# Changing a minibinder against prolactin-inducible protein homolog

The target is prolactin-inducible protein homolog from Muroidea: MQGLSFTSTAATFFLVLCLQLGINEGQDNETIPQPLLFQLNVPSTPDENQEVDMSLTLQTQYKECLVVKAYLISNTPVDGGFNYIQTRCICNDHPTTLYWTFVVTQTLTFRIMVDIVKDKGICPNNVAVVPISGNRYFTDRTVYVN

The starting minibinder is: MKILDYMSEEDRLNAKFQIERRIKRIKNSKDKKYKEELLKQIKDLKEQELITEEEYEELKKEVQ

In silico complex, binder last:
Amino acid sequence: MQGLSFTSTAATFFLVLCLQLGINEGQDNETIPQPLLFQLNVPSTPDENQEVDMSLTLQTQYKECLVVKAYLISNTPVDGGFNYIQTRCICNDHPTTLYWTFVVTQTLTFRIMVDIVKDKGICPNNVAVVPISGNRYFTDRTVYVN
Amino acid sequence: MKILDYMSEEDRLNAKFQIERRIKRIKNSKDKKYKEELLKQIKDLKEQELITEEEYEELKKEVQ
């Protein structure tokens, strides 16, 4: 289990751009491709309608595709789209953005989970792989209500 | 295999419900930034095959 926190948006996309600039420049410590790179956008407060719109952008550095399941966990019930489990085929040719909209009326701390799974029928011709390790990622966020 | 098809259909329905709810909430905004964000989400859903071409055009009209 990898319990690494997601980094902020700019750092993740910077790594992707560096791959286009050249092989010999500062790449000695990045020789191991990562299964997933993450860009998470969660507002710190709900909007005027007590709703949160969040997004998660996923990319893989693998040449193969991955099937991911992304979902949210909290200790308390949350109304709206919070409970939706999203399944996607992630390939290295395009970033994929997942969206959730849900209701927050009191301060909420929740966990964003991303699991790499071997579900069939998600990627074309079932070409997805599952890494030997590093198949579960998570980070926590808090939405504050004054 | 039907289980996997059911999960994929659930994703489509959930994605469509979420964008329709978001549009209803903010479609009267005069800030063009919000409209650009909605159009990006609609485009992402189309590219992910979560909505049809017809649904894509309908949702774009609702944002206008």

All structures and binding effects described here are computed predictions, and none has been measured in an experiment.

## Round 1: R22->Y

The starting design is the first template, the best design so far against which a change is judged. What happens when its R22, in helix 1, becomes tyrosine?

Result: R22->Y is predicted to impair binding severely. The arginine rests against target D53 and forms a salt bridge with it, whereas the variant cannot be placed reliably on the target. Tyrosine is large but uncharged, so the lost charge pairing is a likely cause.

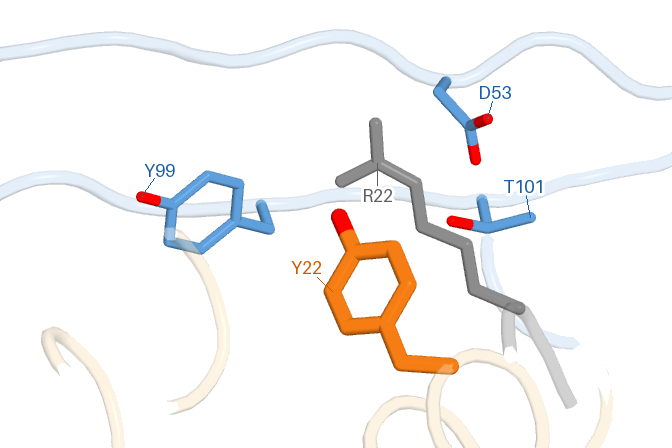
R22->Y near target D53, Y99 and T101, with the old side chain in gray, the new one in orange and target residues in blue. Each close-up shows one of several predicted models, with close polar atoms joined by dashes; some don't hold up in repeat predictions, and the text doesn't count them.

## Round 2: N14->L, F17->Y and R21->Q

How does the binder fare with N14->L, F17->Y and R21->Q together in helix 1?

Result: Predicted binding is greatly impaired. In the template, N14 lies against target Y84, R21 forms a salt bridge with target E51, and F17 has no stable partner. The variant has no dependable bound arrangement. Neutral glutamine cannot keep the salt bridge, but the effects of the three changes are not separated.

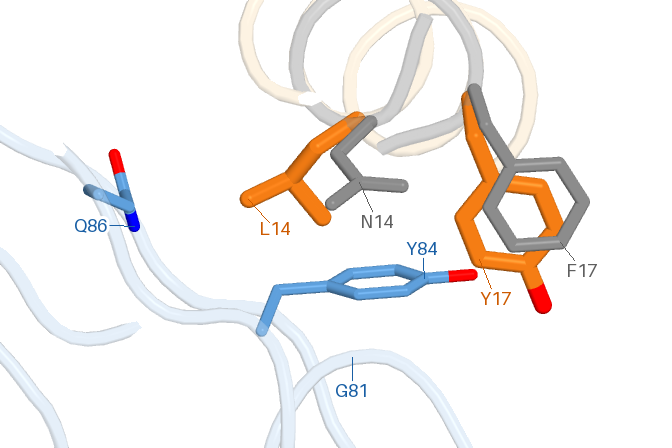
N14->L and F17->Y with target G81, Y84 and Q86.

## Round 3: D11->Y

What does tyrosine do in place of the binder's D11, in helix 1?

Result: D11->Y is expected to impair binding sharply. The aspartate touches target Q86, hydrogen-bonds to the backbone of T87 and forms a salt bridge with R88. With tyrosine, the binder's placement becomes uncertain. A bulky neutral ring is probably a poor substitute for a compact acid facing an arginine.

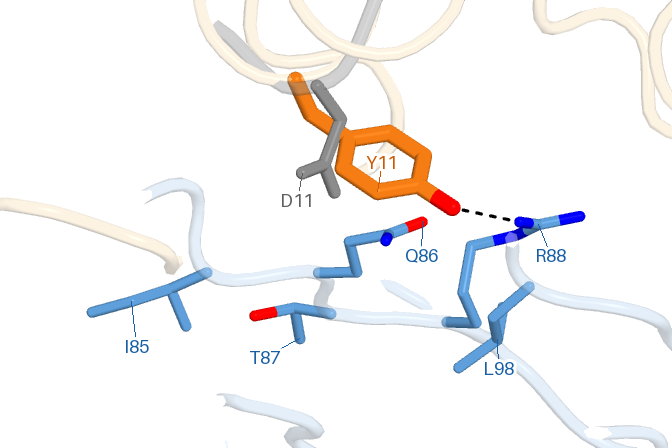
D11->Y among target Q86, T87 and R88.

## Round 4: Q41->R

What if the binder's Q41, in helix 2, becomes arginine?

Result: Q41->R strongly impairs modelled binding. Glutamine leans on target Y99. Arginine keeps that contact and adds a salt bridge to target D53 and a hydrogen bond to T101. Elsewhere, binder Y6 reaches target C123 and P124, and binder R22 pairs with target D47. These gains do not explain the outcome, and they show that added contacts need not make a better design.

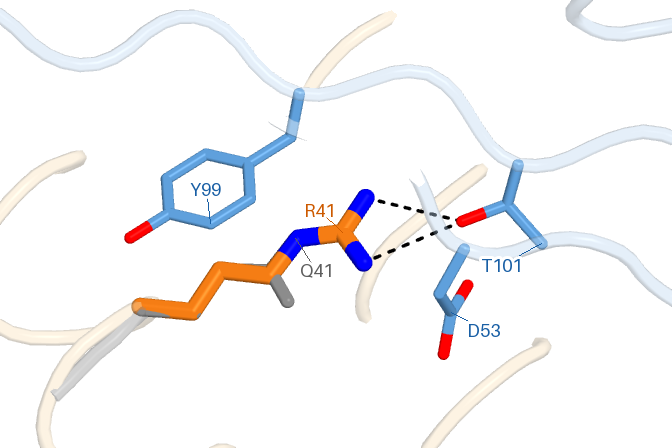
Q41->R beside target D53, Y99 and T101.

## Round 5: D44->A

How does alanine compare with aspartate at binder position 44, in helix 2?

Result: D44->A is predicted to impair binding heavily. D44 sits against target Y99 and hydrogen-bonds to it, while the alanine variant yields no trustworthy complex. A methyl side chain cannot accept a hydrogen bond, which suggests that this polar contact helps position helix 2.

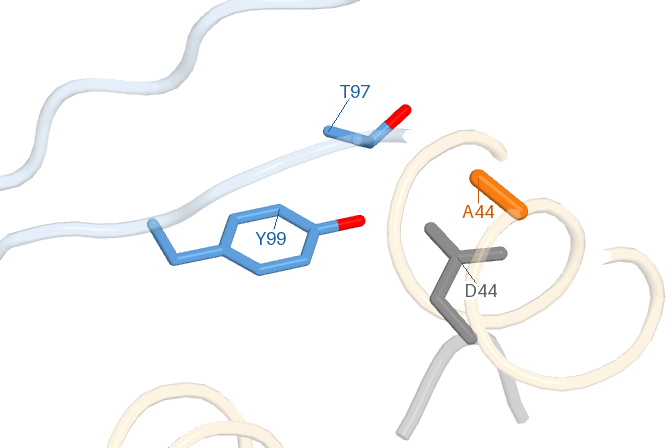
D44->A with target T97 and Y99.

## Round 6: L4->A, F17->L and D44->E

What follows from L4->A in the binder's opening loop, F17->L in helix 1 and D44->E in helix 2?

Result: Together they impair predicted binding by a wide margin, and the bound position is unresolved. Of the original residues, only D44 holds a steady contact, with target Y99. Glutamate keeps the charge but is longer and may misplace the hydrogen bond, although either of the other changes could contribute.

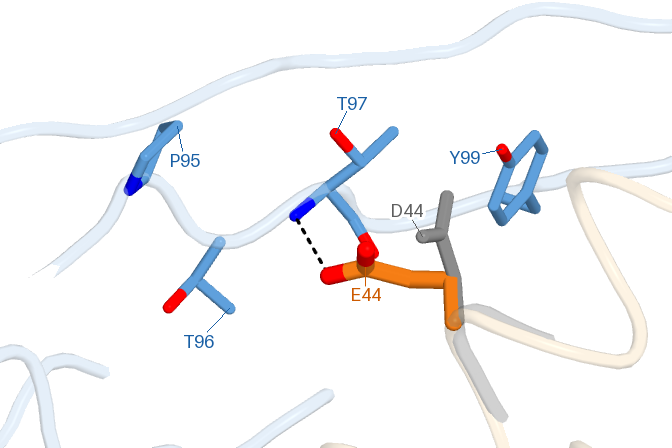
D44->E near target P95, T96, T97 and Y99.

## Round 7: R21->N

What is the effect of asparagine at the binder's R21, in helix 1?

Result: Binding is predicted to be much impaired by R21->N. The template's arginine forms a salt bridge with target E51, and the variant finds no convincing fit. Asparagine is shorter and neutral, so it probably lacks both the reach and the charge that this acidic spot favors.

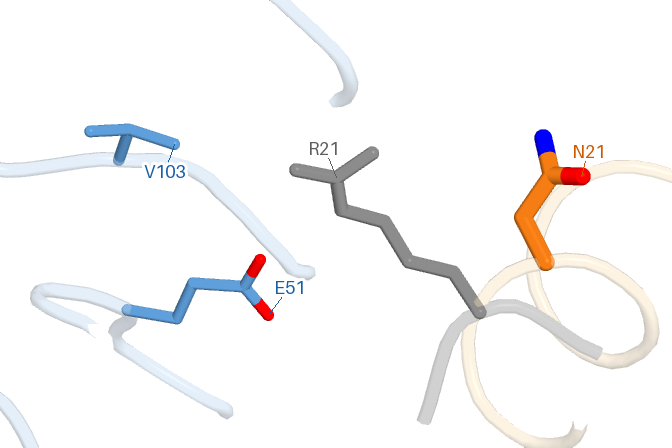
R21->N with target E51 and V103.

## Round 8: M7->F, D44->E and Q48->N

How does the binder respond to M7->F in the opening loop, with D44->E and Q48->N in helix 2?

Result: The combination badly impairs computed binding. In the template, M7 only grazes target K69 and T87, and D44 bonds to target Y99. Binder Q48 lies against target T96 and hydrogen-bonds to R88 and the T97 backbone. The variant's contacts are too uncertain to read. Lengthening one polar side chain and shortening another may upset their bonding geometry, but no single change can be blamed.

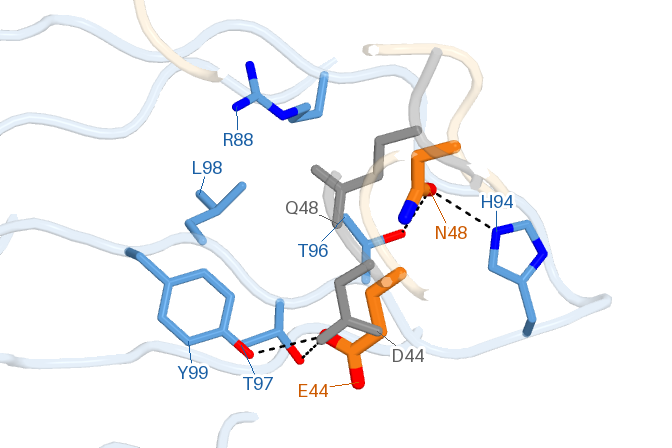
Q48->N and D44->E near target R88, T96, T97 and Y99.

## Round 9: R25->P

What happens with proline at the binder's R25, in helix 1?

Result: R25->P is predicted to impair binding drastically. The arginine forms salt bridges with target D47, E51 and D53 and rests against N49 and E51. No reliable complex emerges with proline, which removes the charge facing this acidic cluster and may also distort the helix.

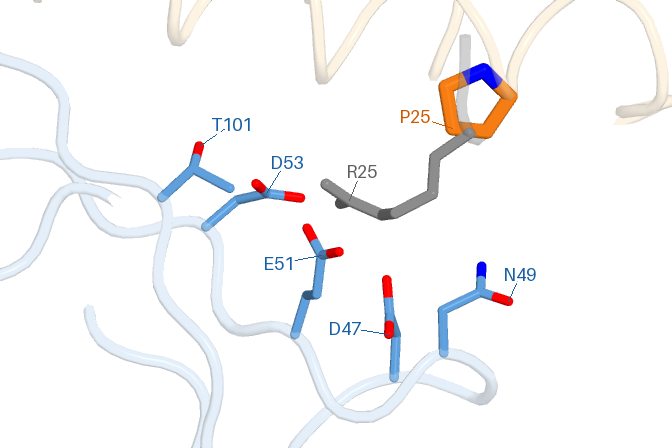
R25->P, with the variant laid onto the template's pose, near target D47, N49, E51 and D53.

## Round 10: K2->R, D5->G and R12->K

What comes of K2->R and D5->G in the binder's opening loop, with R12->K in helix 1?

Result: This set is predicted to improve binding, and all three changes enter the template. Positions 2 and 12 have no lasting target contact before or after. D5 has none either, but G5 brushes target G121 and P124, and binder Y6 now settles against target I122. Glycine's flexibility may let the loop lie closer, though the gain belongs to the set as a whole.

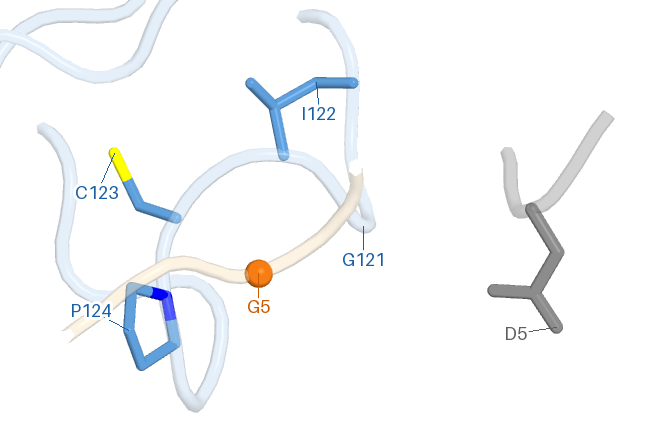
D5->G, with the old binder laid onto the new pose, beside target G121, I122, C123 and P124.

## Round 11: Q18->V

How does valine compare with glutamine at binder position 18, in helix 1?

Result: Q18->V improves predicted binding and is carried forward. Glutamine touches target Y84, W100 and T101; the binder shifts, and valine sits against Y99, W100 and T101. A compact nonpolar side chain plausibly suits this aromatic stretch of strand. In the shifted complex, binder R2 meets and hydrogen-bonds to target H94, and binder I3 reaches target C91, while binder D44 loses its close packing against target Y99.

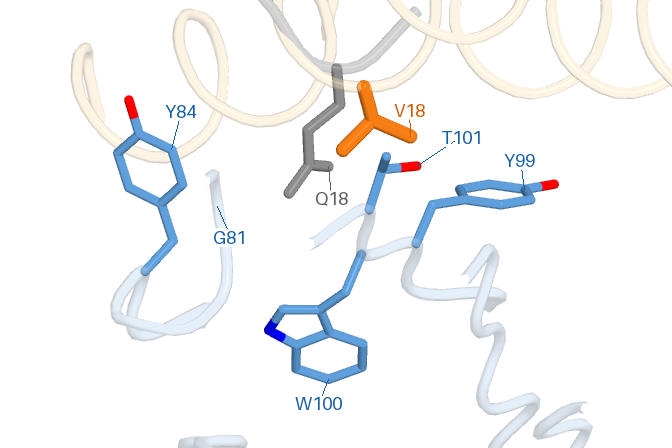
Q18->V among target Y84, Y99, W100 and T101.

## Round 12: D11->G

What if the binder's D11, in helix 1, becomes glycine?

Result: D11->G is expected to impair binding greatly. In this template, the aspartate bonds to the backbone of target T87 and pairs with R88. Without it, the binder has no well-defined position. Glycine may loosen the helix, but the similar outcome with tyrosine points to the missing carboxylate as the shared cause.

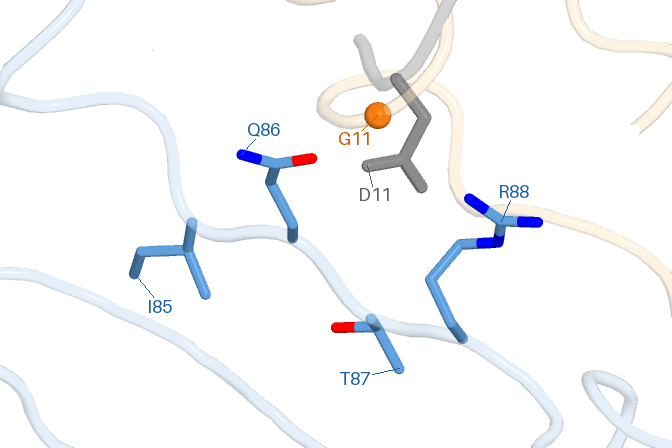
D11->G with target I85, Q86, T87 and R88.

## Round 13: N14->D

What does aspartate do in place of the binder's N14, in helix 1?

Result: Modelled binding is severely impaired by N14->D. Asparagine lies against target Y84 and hydrogen-bonds to the backbone of Y99, whereas the variant cannot be located with confidence. Aspartate has nearly the same shape, but it loses the amide's hydrogen-bond donor and brings a charge that is probably costly beside aromatic rings.

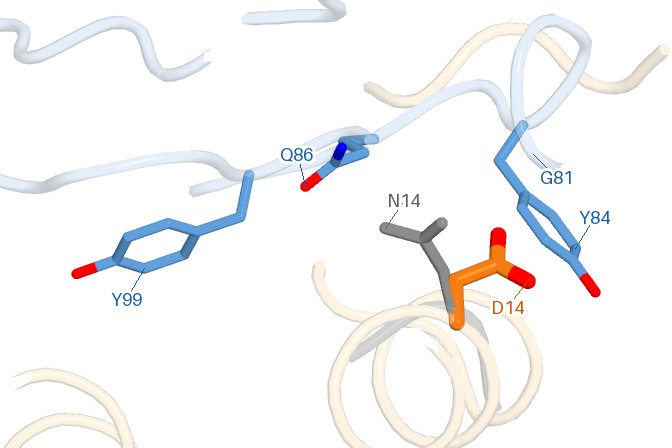
N14->D, with the variant laid onto the template's pose, near target G81, Y84, Q86 and Y99.

## Round 14: R25->N

How does the binder fare when R25, in helix 1, becomes asparagine?

Result: R25->N is predicted to impair binding markedly. Asparagine still touches target N49 and hydrogen-bonds to E51, but the salt bridges to D47, E51 and D53 are gone. The binder shifts: its D11 and V18 gain contact with target Y84 and its R21 presses against target E51, while its R2 and I3 leave target H94 and C91. As with proline, the likely problem is the absence of a long, positive side chain at the acidic cluster.

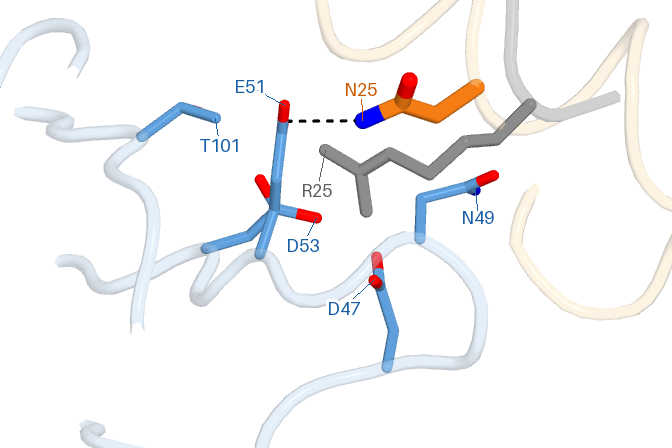
R25->N beside target D47, N49, E51 and D53.

## Round 15: N14->F

What is the effect of phenylalanine at the binder's N14, in helix 1?

Result: N14->F is predicted to improve binding and joins the template. Phenylalanine gives up the hydrogen bond to the backbone of target Y99, keeps the Y84 contact and extends to G81, Q86 and W100. The ring probably covers this partly aromatic surface better than a small polar group. Leucine appears here only alongside other changes, so its own effect is unknown.

Elsewhere, binder R2 gains a hydrogen bond to the backbone of target P95, and the backbones of binder E10 and D11 bond to target Y84. Binder D11 loses its bond to target T87, and binder F17 leaves target G81 and Y84.

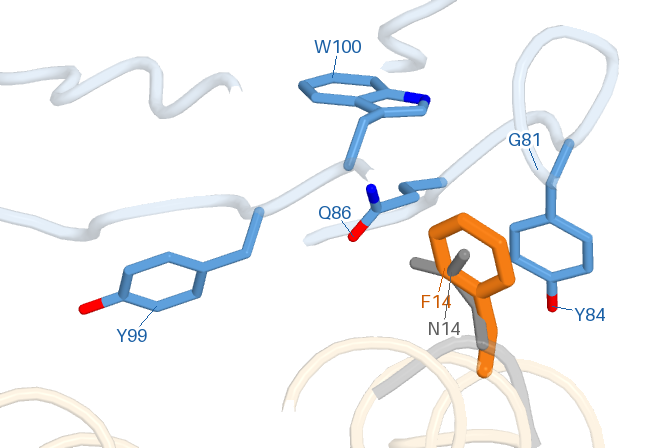
N14->F among target G81, Y84, Q86, Y99 and W100.

## Round 16: L4->F, D44->M and Q48->N

What follows from L4->F in the binder's opening loop, with D44->M and Q48->N in helix 2?

Result: These changes strongly impair computed binding and leave the complex poorly defined. In the template, L4 only skims target P124, while D44 hydrogen-bonds to target Y99 and Q48 to the backbone of target T97. Methionine is a poor hydrogen-bond partner and asparagine may fall short, so helix 2 plausibly loses its hold. The share of each change remains unknown.

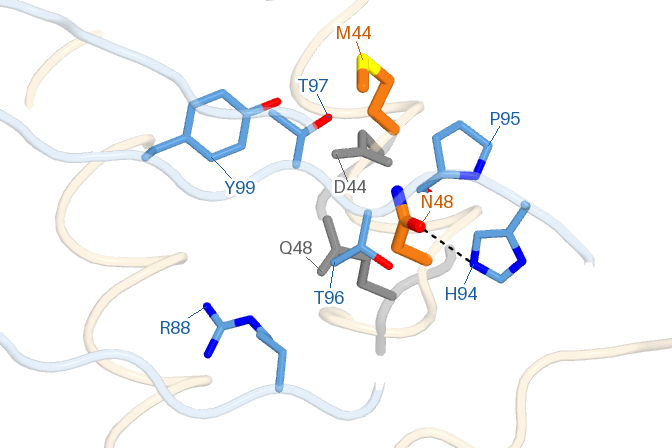
Q48->N and D44->M near target R88, T96, T97 and Y99.

## Round 17: F17->Y

What happens when the binder's F17, in helix 1, becomes tyrosine on its own?

Result: F17->Y leaves predicted binding about the same, and the template keeps F17. Either ring rests against target T101, and the added hydroxyl finds no steady partner. Binder R2 loses its bond to the backbone of target P95, at little apparent cost.

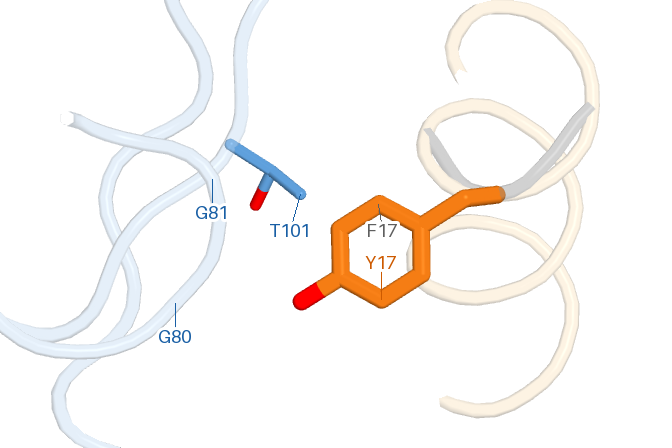
F17->Y with target G80, G81 and T101.

## Round 18: Q41->M

How does methionine compare with glutamine at binder position 41, in helix 2?

Result: With Q41->M, modelled binding is essentially unchanged, so Q41 stays. Both side chains lie against target Y99. Binder F17 trades target T101 for G81, and T101 loses binder V18 but gains a hydrogen bond from binder R22. The bond between binder R2 and target P95 also goes. Given the outcome with arginine, this position seems to prefer an uncharged side chain of moderate length.

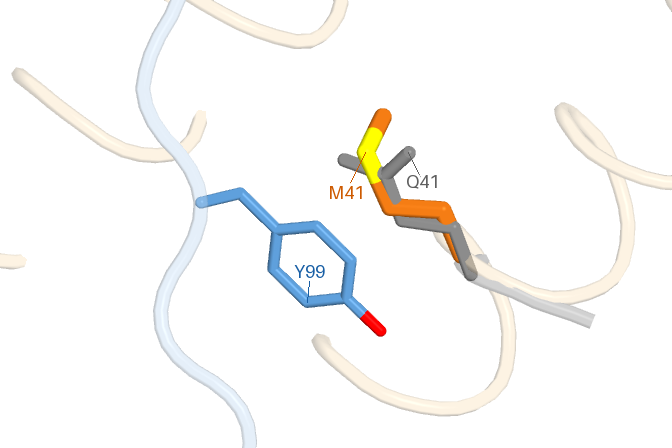
Q41->M beside target Y99.

## Which design comes out best?

The best design carries K2->R, D5->G, R12->K, N14->F and Q18->V. Together these are predicted to improve binding greatly over the start, and the interface is modelled with confidence.

Its sequence is: MRILGYMSEEDKLFAKFVIERRIKRIKNSKDKKYKEELLKQIKDLKEQELITEEEYEELKKEVQ

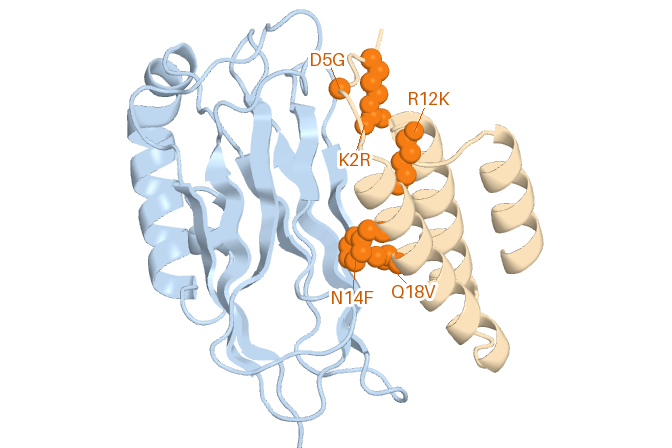
The whole final complex, with the target in pale blue, the binder in pale orange and the side chains that differ from the start as orange spheres.

## What does this target want from a binder?

The predictions favor a helix 1 with a nonpolar middle between charged ends. Arginines at binder positions 21, 22 and 25 face the target's acidic D47, E51 and D53, while aspartate at 11 pairs with target R88. Between them, phenylalanine at 14 and valine at 18 cover the aromatic surface around target Y84, Y99 and W100. Position 17 accepts phenylalanine or tyrosine.

On helix 2, they favor glutamine or methionine at 41 and keeping D44 for its hydrogen bond to target Y99. Keeping Q48, which bonds to the backbone of target T97, also looks prudent, though it is only changed in combinations. In the opening loop, binder R2, I3 and Y6 add contacts around target H94, C91 and I122, and the support for R2 and G5 likewise comes from a combined round.

The changes to avoid, according to the predictions, are removing the charge at binder positions 11, 21, 22 or 25, placing aspartate at 14 or arginine at 41, and trimming D44 to alanine.